Client: A lone phenylalanine stands out in a patch formed mostly by loops and a helix on my target, the endonuclease domain of the replication-associated protein (Rep) of Mungbean yellow mosaic virus. The binder is an antibody Fv.

The target is: AINAKNYFLTYPRCPLTKEDVLEQLLALSTPVNKKFIRVCRELHEDGEPHLHVLLQFEGKLQTKNERFFDLVSPTRSTHYHPNIQAAKSASDVKSYMDKDGDVLDHGSF

The starting design is: VH: QVQLVQSGAEVKKPGASVKVSCKAFGYPFTHYDMHWVRQAPGQGLEWVGWIKNGDDKTNYAQKFQGRVTMTRDTSISTAYMELSRLRSDDTAVYYCARAYSNSSLLNIWGQGTMVTVSS VL: DIQMTQSPSSVSASVGDRVTIACRASESKNVQVNWYQQRPGKAPQLLIYANSHLRSGVPSRFSGSGSGTDFTLTINSLQPEDFATYYCQQGKKKPATFGGGTKLEIK

Computed backbone of the complex, before any changes:
């Protein structure tokens, strides 16, 4: 279980657009309000698209369900399950995600 | 194409029941919740209720408690809304609308089903 | 329940005009606003989610803004297809509640 304000999510081999990802994450019902979301899309070394998300809440969110942040394909039965980490330094994670410039933001950091 | 196709218009007498169907196409039906929203002639949108994917738990607006039942048949990708003890003020277009799990963001809407209640 | 108050109830405008529609929530916590367009005789369609994000395929002349209790939908340079009724909706809590609607008519 994680209890944190800042989450770093990694969706390996995920072909969703940044807009699809943001729409689903903003639609997700959370007991604590979302403050800031950055979605970053990058190509992995094998050419496969990966998605990274910095998700900041206005207070601590406790997660016990490993599937809480799963995303769905708009047309297929596929679920995209992320690696979920608490971000020790949200600003360091945010800066790391700027490397390729392919980001989509929601809210204020 | 992703779409929701609803059953045809119904004319009912007061006291009767109506069951409206909503068949989903082009997406994994079991991954999304289904909401129902109605619109009386010349009026705004009114939320009726919701059925959750997976466990089929329901939540209904207070004014419909005891008169509405929402169900699904996942084998044919179809959601249903049944409204009983109809009154003339239940005359409305009834829409099904898709949402992500545990969300009220209604991203795909059916074409609507007109239900007319008259003596 | 969170009540959504929408104004004006109708507005008359010409092609090319800029129109702003307001929506006010009865409380400021846990409110996020979605906007729907309903053309005459058609089902509503999602335009904007989470206050300001355009749904894929929605023209850039539409924009949304706001926070707390006050939210707006703005349409720049109206087109003939924009004459419709617009609804705001808070979707964070159940029951999901809609504003009363704003009918945008051609002048």

Consultant: Nothing here comes from an experiment; structures and binding effects alike are a model's predictions. Numbering runs sequentially along each chain, not by an antibody scheme. Antibody residues are marked heavy or light, and all others belong to the target.

Client: The first step is light Lys92Gln, in CDR-L3. What does the lysine touch, and what happens?

Consultant: The starting antibody cannot be placed reliably, so its contacts are unknown. The substitution is expected to enhance affinity greatly, and it is kept. Light Gln92 hydrogen-bonds to Lys34 and the backbone of Leu28 and Thr30, while its own backbone bonds to Ser29. A neutral amide both donates and accepts hydrogen bonds, which probably suits this loop better than a positive charge near Lys34.

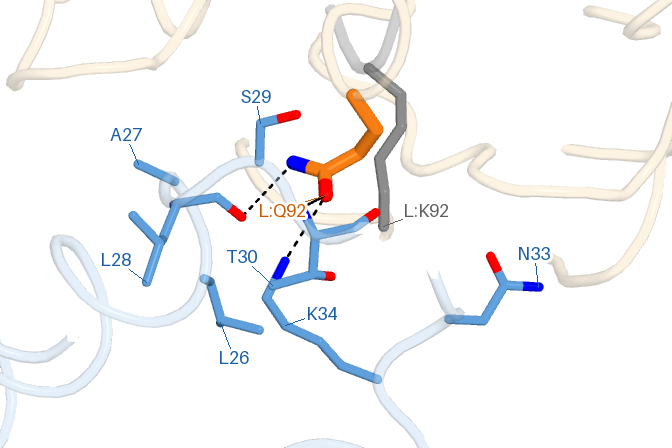
Light Lys92Gln near Leu28, Ser29, Thr30 and Lys34, with the old side chain gray, the new one orange and target residues blue. Only one of the repeated predictions is pictured each time, with dashes for its possible hydrogen bonds; the description keeps to bonds found in a majority of the models.

Client: What about adding heavy Pro28Gly, His31Ser and Asn102Tyr?

Consultant: The proline rests on Thr75 and Arg76, the histidine contacts Ser77 and His79, and the asparagine pairs backbone to backbone with Ser29. Together the substitutions are expected to enhance affinity, and all carry forward. Heavy Tyr102, in CDR-H3, keeps that pairing, packs against Leu28 and Phe68, and hydrogen-bonds to Asn65. The serine contacts Val72 and His79, while the glycine makes little contact. Covering hydrophobic surface with a ring plausibly helps, though its share is not isolated.

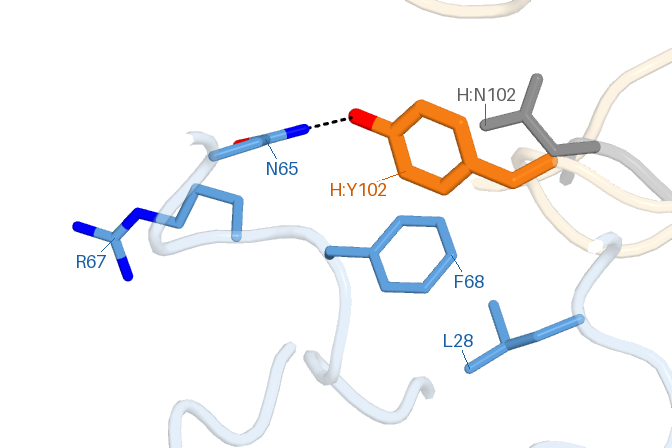
Heavy Asn102Tyr beside target Leu28, Asn65 and Phe68.

Client: Then come heavy Gly54Glu and light His53Tyr.

Consultant: The glycine has no lasting contact; the histidine, in CDR-L2, lies against Leu26 and hydrogen-bonds to His106. This pair is expected to enhance affinity, giving the best design so far. Light Tyr53 retains those contacts and adds Leu22, whereas the glutamate only grazes Arg67. The larger ring may cover the helix's leucines better, but either substitution could contribute.

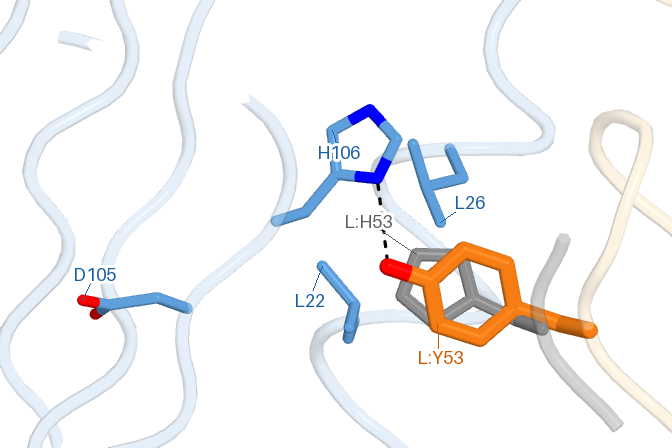
Light His53Tyr with target Leu22, Leu26 and His106.

Client: Suppose heavy Gly28Pro joins light Tyr53His and Gln92Lys.

Consultant: The glycine skims Thr75 through Ser77, the tyrosine covers Leu22, Leu26 and His106, and the glutamine bonds to Leu28, Thr30 and Lys34. Reverting them is expected to reduce affinity, so the step is dropped. The proline gains packing, but the histidine keeps only Leu26 and the lysine hardly meets the loop. The light-chain losses probably outweigh the gain.

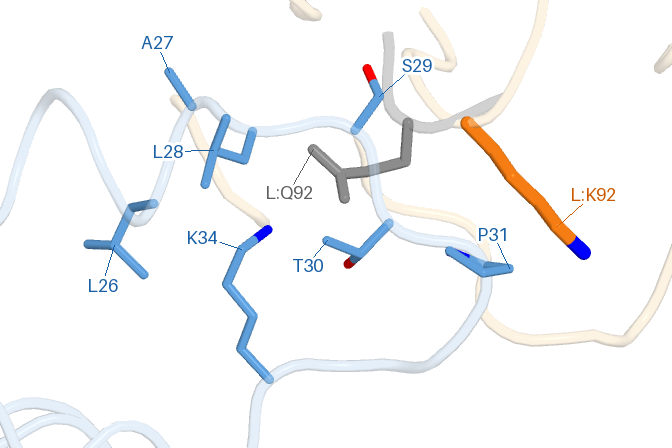
Light Gln92Lys near target Leu28, Thr30 and Lys34.

Client: How do heavy Lys52Asn and light Asn30Asp fare?

Consultant: The lysine has no stable partner. Light Asn30, in CDR-L1, bonds to the Thr30 backbone, packs against Pro31 and Val32, and reaches Asn33 through its own backbone. A large reduction in affinity is expected. Heavy Asn52 also stays clear of the target, while the aspartate trades the Thr30 bond for one to the Asn33 backbone. Neighbouring bonds to Leu26 and Leu28 disappear, suggesting a shifted grip.

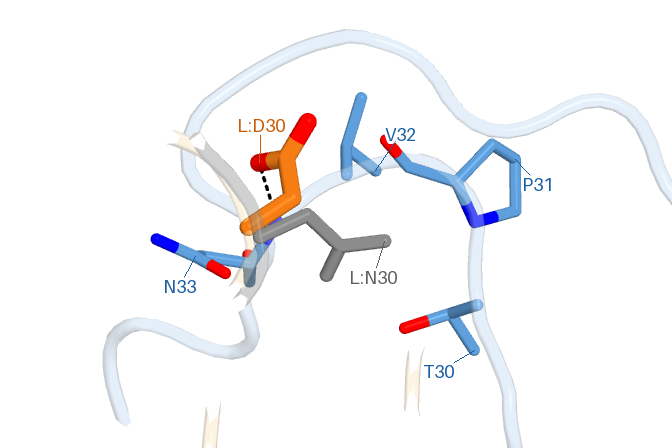
Light Asn30Asp beside target Thr30, Pro31, Val32 and Asn33.

Client: And heavy Tyr32Ser with light Gln92Tyr?

Consultant: Heavy Tyr32 sits on Val72 and bonds to the Ser73 backbone; the glutamine links Leu28, Thr30 and Lys34. This step is expected to reduce affinity sharply. The serine loses contact, and light Tyr92 lies along Ser29 through Pro31, bonding to Thr30 but missing Leu28 and Lys34. Either loss could be responsible.

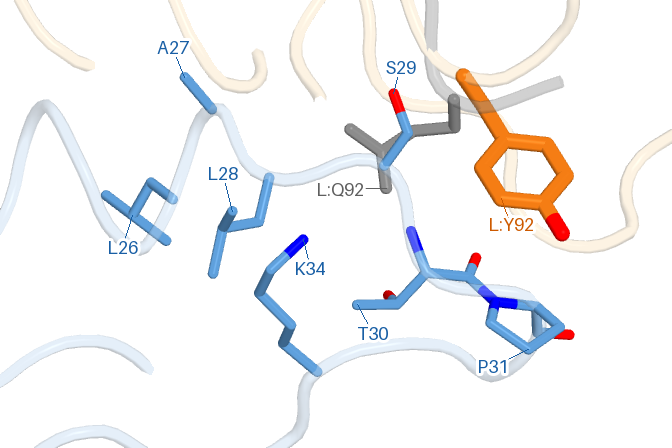
Light Gln92Tyr along target Leu28 through Pro31 and Lys34.

Client: Next is heavy Glu54Ala with light Gly91His and Gln92Ala.

Consultant: The glutamate brushes Arg67, the glycine's backbone bonds to Ser29, and the glutamine holds the same loop. Affinity is expected to be much reduced. The histidine keeps the Ser29 bond and adds Ala27, but neither alanine makes much contact. Removing the glutamine's amide is a likely cause, and light Asn30 loses its hydrogen bonds too.

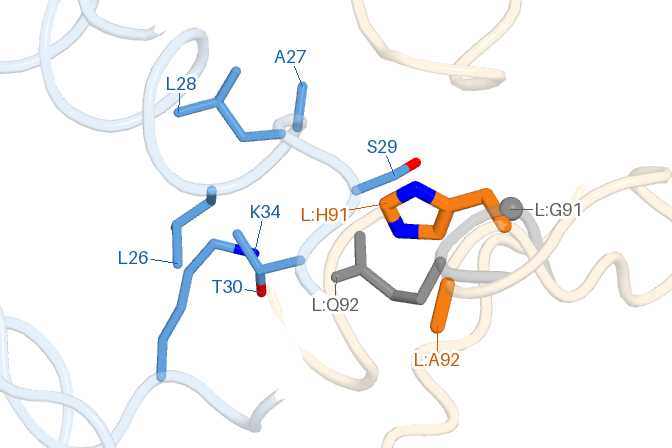
Light Gln92Ala and Gly91His near target Ala27, Ser29 and Thr30.

Client: What of heavy Ser31Glu and Tyr102Val, plus light Asn30Met?

Consultant: In the best design so far, the serine touches Val72 and bonds to the Ser77 backbone. The tyrosine engages Leu28, Ser29, Asn65 and Phe68, and the asparagine spans Thr30 through Asn33. The combination is expected to reduce affinity greatly. The glutamate gains a bond to His79, but valine retains only the Ser29 backbone pairing, and methionine loses Thr30 and Val32. Hydrophobicity alone apparently cannot replace a ring's reach or an amide's bonding.

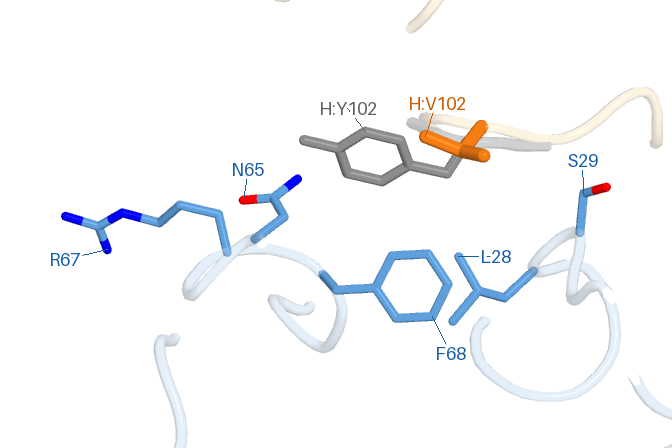
Heavy Tyr102Val with target Leu28, Ser29, Asn65 and Phe68.

Client: What does light Asn30Asp do by itself?

Consultant: The asparagine bonds to the Thr30 backbone beside Pro31 and Val32. Even alone, the substitution is expected to reduce affinity steeply. Aspartate again turns toward Asn33, and light Gln32 and Gln92 lose their bonds to Leu26 and Leu28, respectively. Its shape resembles asparagine's, but its charged side chain cannot donate a hydrogen bond to a backbone carbonyl, which may be the key difference.

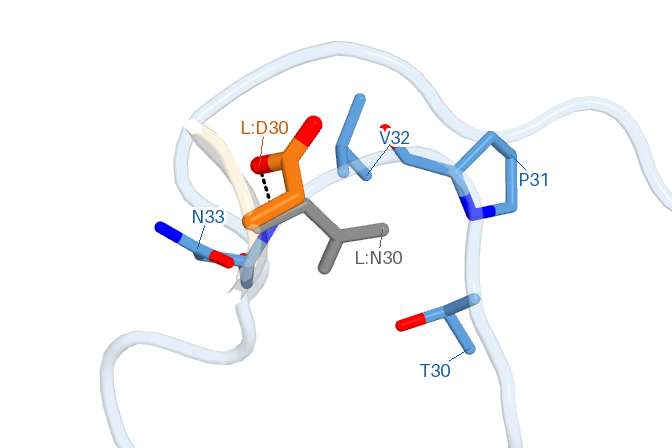
Light Asn30Asp against the target loop from Thr30 to Asn33.

Client: Take heavy Gly28Pro and Tyr102Asn with light Gln92Lys.

Consultant: The glycine lies loosely by Thr75, while the tyrosine and glutamine both engage the loop around Leu28. The expected effect is a major reduction in affinity. The antibody no longer has a dependable placement, so there are no new contacts to describe. Removing both loop anchors at once is a plausible explanation.

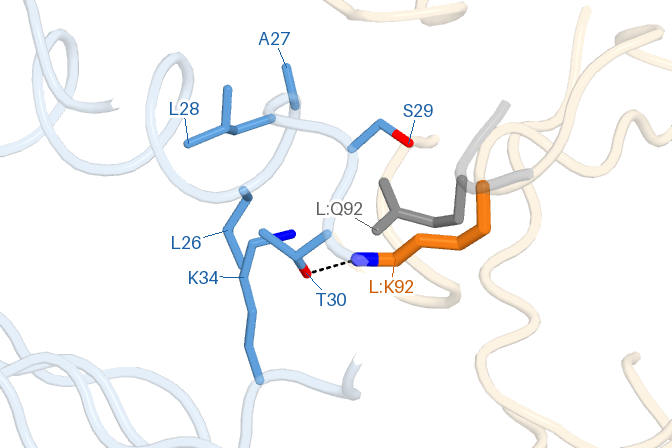
Light Gln92Lys with target Leu26 through Thr30 and Lys34.

Client: How about heavy Tyr102Asn with light Gln32Trp and Ala50Trp?

Consultant: The tyrosine's side chain meets Leu28, Phe68 and Asn65; the glutamine bonds to the Leu26 backbone, and the alanine touches Leu26. These substitutions are expected to reduce affinity severely. Light Trp32 finds Ala27 and light Trp50 finds Leu26 and His106, but the asparagine keeps only the Ser29 pairing. The added bulk may fail to compensate, or may itself disturb the fit.

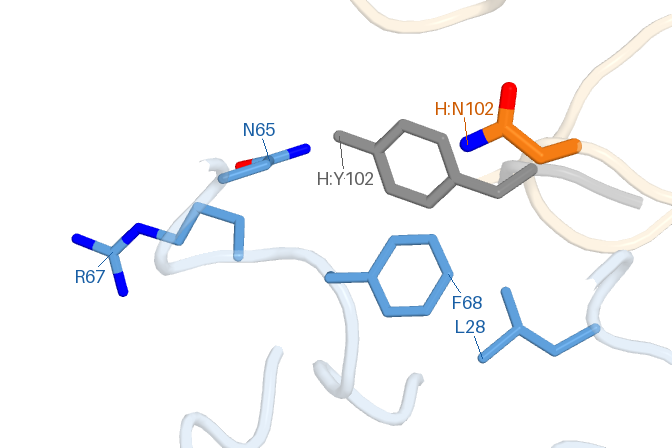
Heavy Tyr102Asn near target Leu28, Asn65 and Phe68.

Client: And heavy Tyr32Phe alone?

Consultant: The tyrosine contacts Val72 and bonds to the Ser73 backbone. Affinity is expected to stay about the same, and the substitution is not adopted. Phenylalanine keeps Val72 without the bond, so the hydroxyl seems dispensable, although a new bond from heavy Arg98 to the Pro74 backbone may compensate. Light Gln92 also loses its Lys34 bond without evident cost.

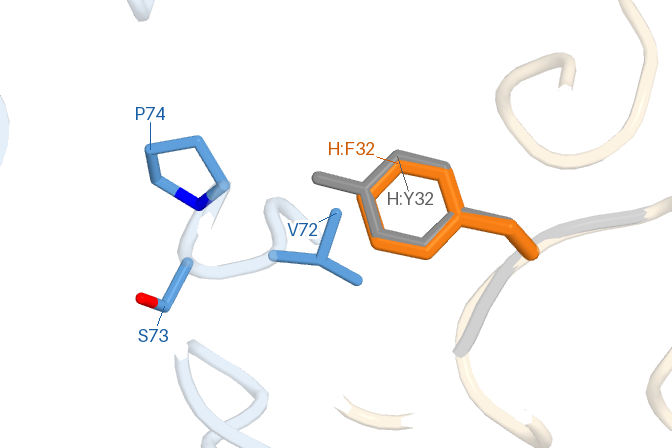
Heavy Tyr32Phe beside target Val72, Ser73 and Pro74.

Client: What follows from heavy Leu105Phe with light Tyr53His and Gln92Lys?

Consultant: The leucine touches Ala27, the tyrosine covers Leu22, Leu26 and His106, and the glutamine bridges Leu28, Thr30 and Lys34. This set is expected to reduce affinity strongly. Phenylalanine picks up Leu26, but histidine gives it up, and lysine bonds only to Asn33. Heavy Tyr102 also slips off Leu28, so a looser hold on that loop probably contributes.

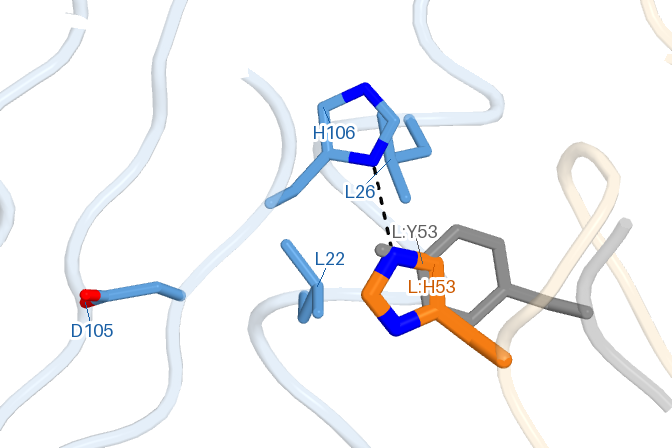
Light Tyr53His near target Leu22, Leu26 and His106.

Client: Consider heavy Glu54Trp and Ser104Leu with light Lys29Tyr.

Consultant: All the old residues make only glancing contact: glutamate with Arg67, serine with Ala27 and Ser29, lysine with Asn33. Essentially no change in affinity is expected, so the best design so far stands. Tryptophan and leucine add no firm contact, while the tyrosine packs against Val32 and Asn33 and bonds to the latter's backbone. That gain may be offset by light Asn30 losing Val32 and light Gln92 losing its Leu28 bond.

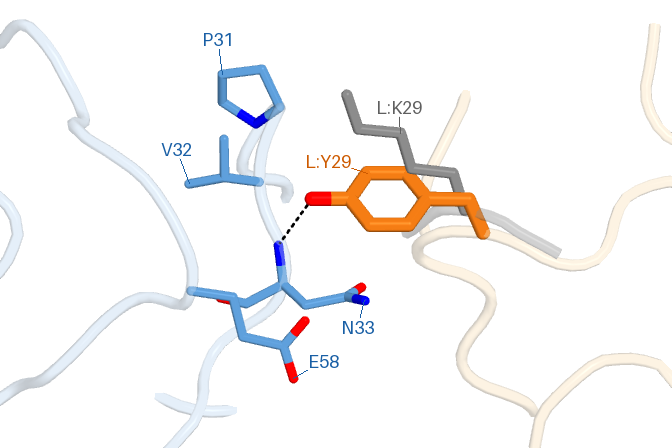
Light Lys29Tyr with target Pro31, Val32 and Asn33.

Client: What happens with just light Gln92His?

Consultant: Glutamine ties Lys34 to the backbone of Leu28 and Thr30. Replacing it is expected to reduce affinity by a wide margin. Histidine bonds to Ser29 and Thr30 and touches Pro31, but misses both Leu28 and Lys34, and light Asn30 loses its Thr30 bond. A rigid ring probably cannot position its polar atoms as the flexible amide does.

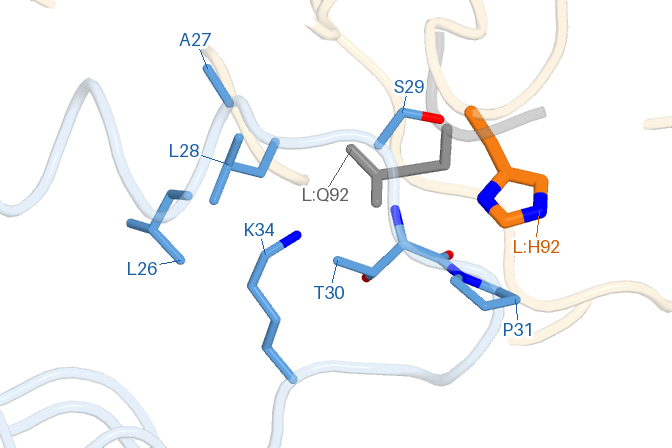
Light Gln92His beside target Leu28, Thr30, Pro31 and Lys34.

Client: And light Tyr53Asn?

Consultant: The tyrosine lies across Leu22, Leu26 and His106, hydrogen-bonding to the histidine. The substitution is expected to reduce affinity. Asparagine preserves the bond but loses the packing, which suggests that the ring's broad surface is what counts here.

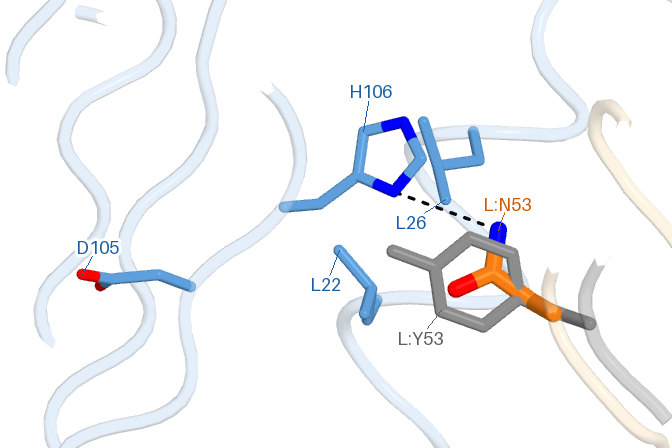
Light Tyr53Asn among target Leu22, Leu26 and His106.

Client: How does heavy Leu105His do with light Tyr49Phe and Gln92Tyr?

Consultant: The leucine meets Ala27, the framework tyrosine meets Glu23, and the glutamine bonds to Leu28, Thr30 and Lys34. Reduced affinity is expected. Histidine keeps Ala27, and phenylalanine keeps Glu23 while adding Leu26. Light Tyr92 rests on Thr30 and Pro31 without hydrogen bonds, probably the main loss.

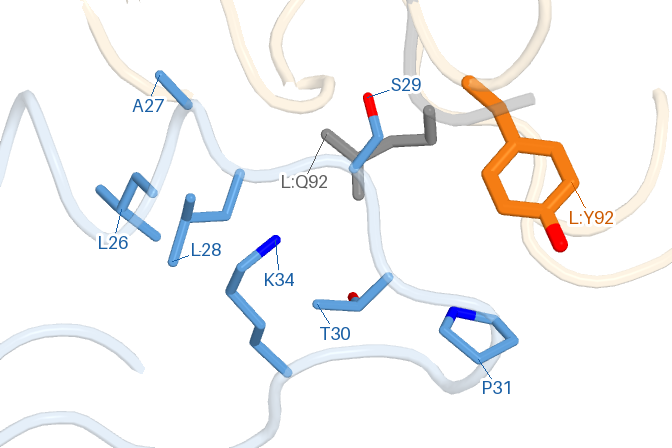
Light Gln92Tyr near target Thr30, Pro31 and Lys34.

Client: What about heavy Ser31Asp with light Gln92Arg?

Consultant: The serine contacts Val72 and the Ser77 backbone, and the glutamine holds Leu28, Thr30 and Lys34. The pair is expected to reduce affinity greatly. Aspartate keeps only Val72, and the arginine side chain bonds to the backbone of Thr30 and Pro31. It may be too long for the glutamine's place, or be repelled by Lys34.

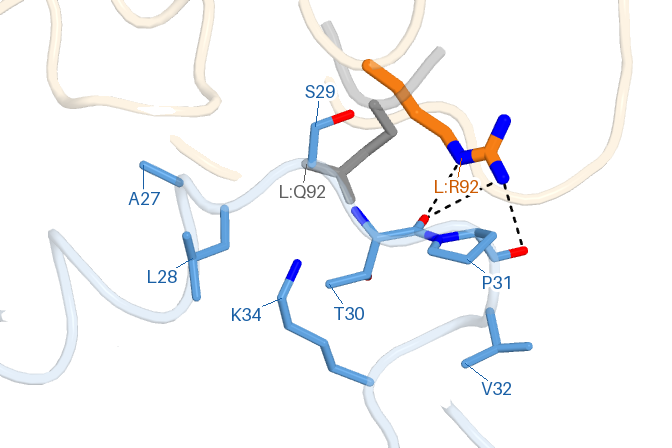
Light Gln92Arg with target Leu28, Thr30, Pro31 and Lys34.

Client: And heavy Ser31Asp with light Asn30Asp?

Consultant: The serine bonds to the Ser77 backbone, and the asparagine to that of Thr30. This step is expected to reduce affinity. Heavy Asp31 bonds to the Thr78 backbone instead, and light Asp30 again favors Asn33 as neighbouring bonds to Leu26 and Leu28 vanish. The missing amide donor remains a likely cause.

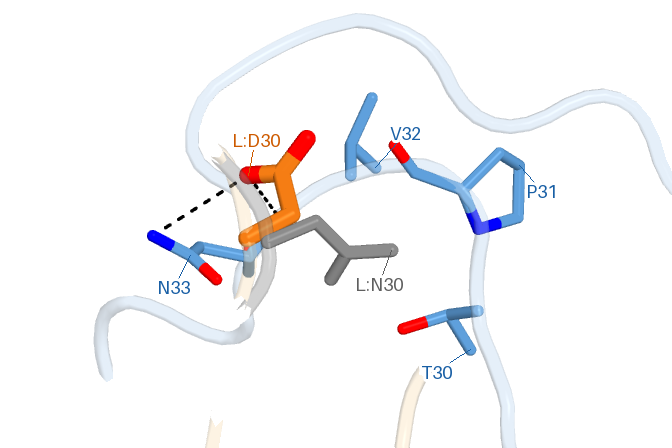
Light Asn30Asp near target Thr30, Val32 and Asn33.

Client: Which design is best overall?

Consultant: The one from the third step, carrying heavy Pro28Gly, His31Ser, Gly54Glu and Asn102Tyr, with light His53Tyr and Lys92Gln. Its interface is modelled with confidence, and its expected affinity is greatly enhanced over the start.

Its sequence is: VH: QVQLVQSGAEVKKPGASVKVSCKAFGYGFTSYDMHWVRQAPGQGLEWVGWIKNEDDKTNYAQKFQGRVTMTRDTSISTAYMELSRLRSDDTAVYYCARAYSYSSLLNIWGQGTMVTVSS VL: DIQMTQSPSSVSASVGDRVTIACRASESKNVQVNWYQQRPGKAPQLLIYANSYLRSGVPSRFSGSGSGTDFTLTINSLQPEDFATYYCQQGQKKPATFGGGTKLEIK

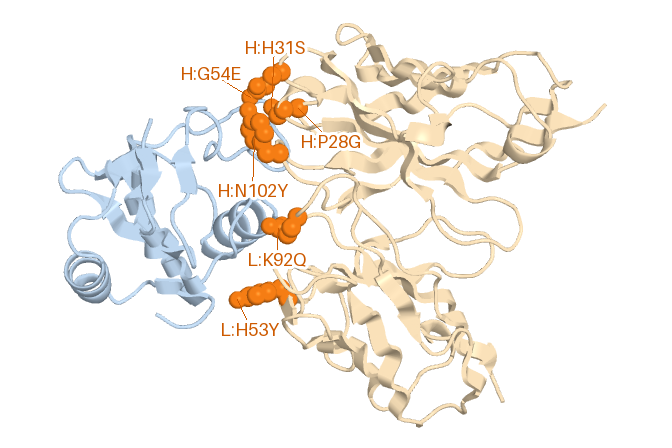
The whole final complex, with the target pale blue, the binder pale orange and side chains that differ from the start as orange spheres.

Client: So what does this target want from a binder?

Consultant: The predictions favor neutral amides against the exposed backbone of the loop from Leu28 to Lys34: glutamine at light 92 and asparagine at light 30, each supported by single substitutions. They also favor tyrosine at light 53, over Leu22, Leu26 and His106, and at heavy 102, over Leu28 and Phe68, although the latter only ever changes alongside other positions. At heavy 32, either tyrosine or phenylalanine serves against Val72. Heavy Tyr100 and Ser103 add contacts along the helix, but are never varied.

The predictions argue against positive charges, rings or alanine at light 92, aspartate at light 30, and smaller side chains at light 53 or heavy 102. Extra bulk at the rim brings no expected gain in affinity, so preserving the amides and rings comes first.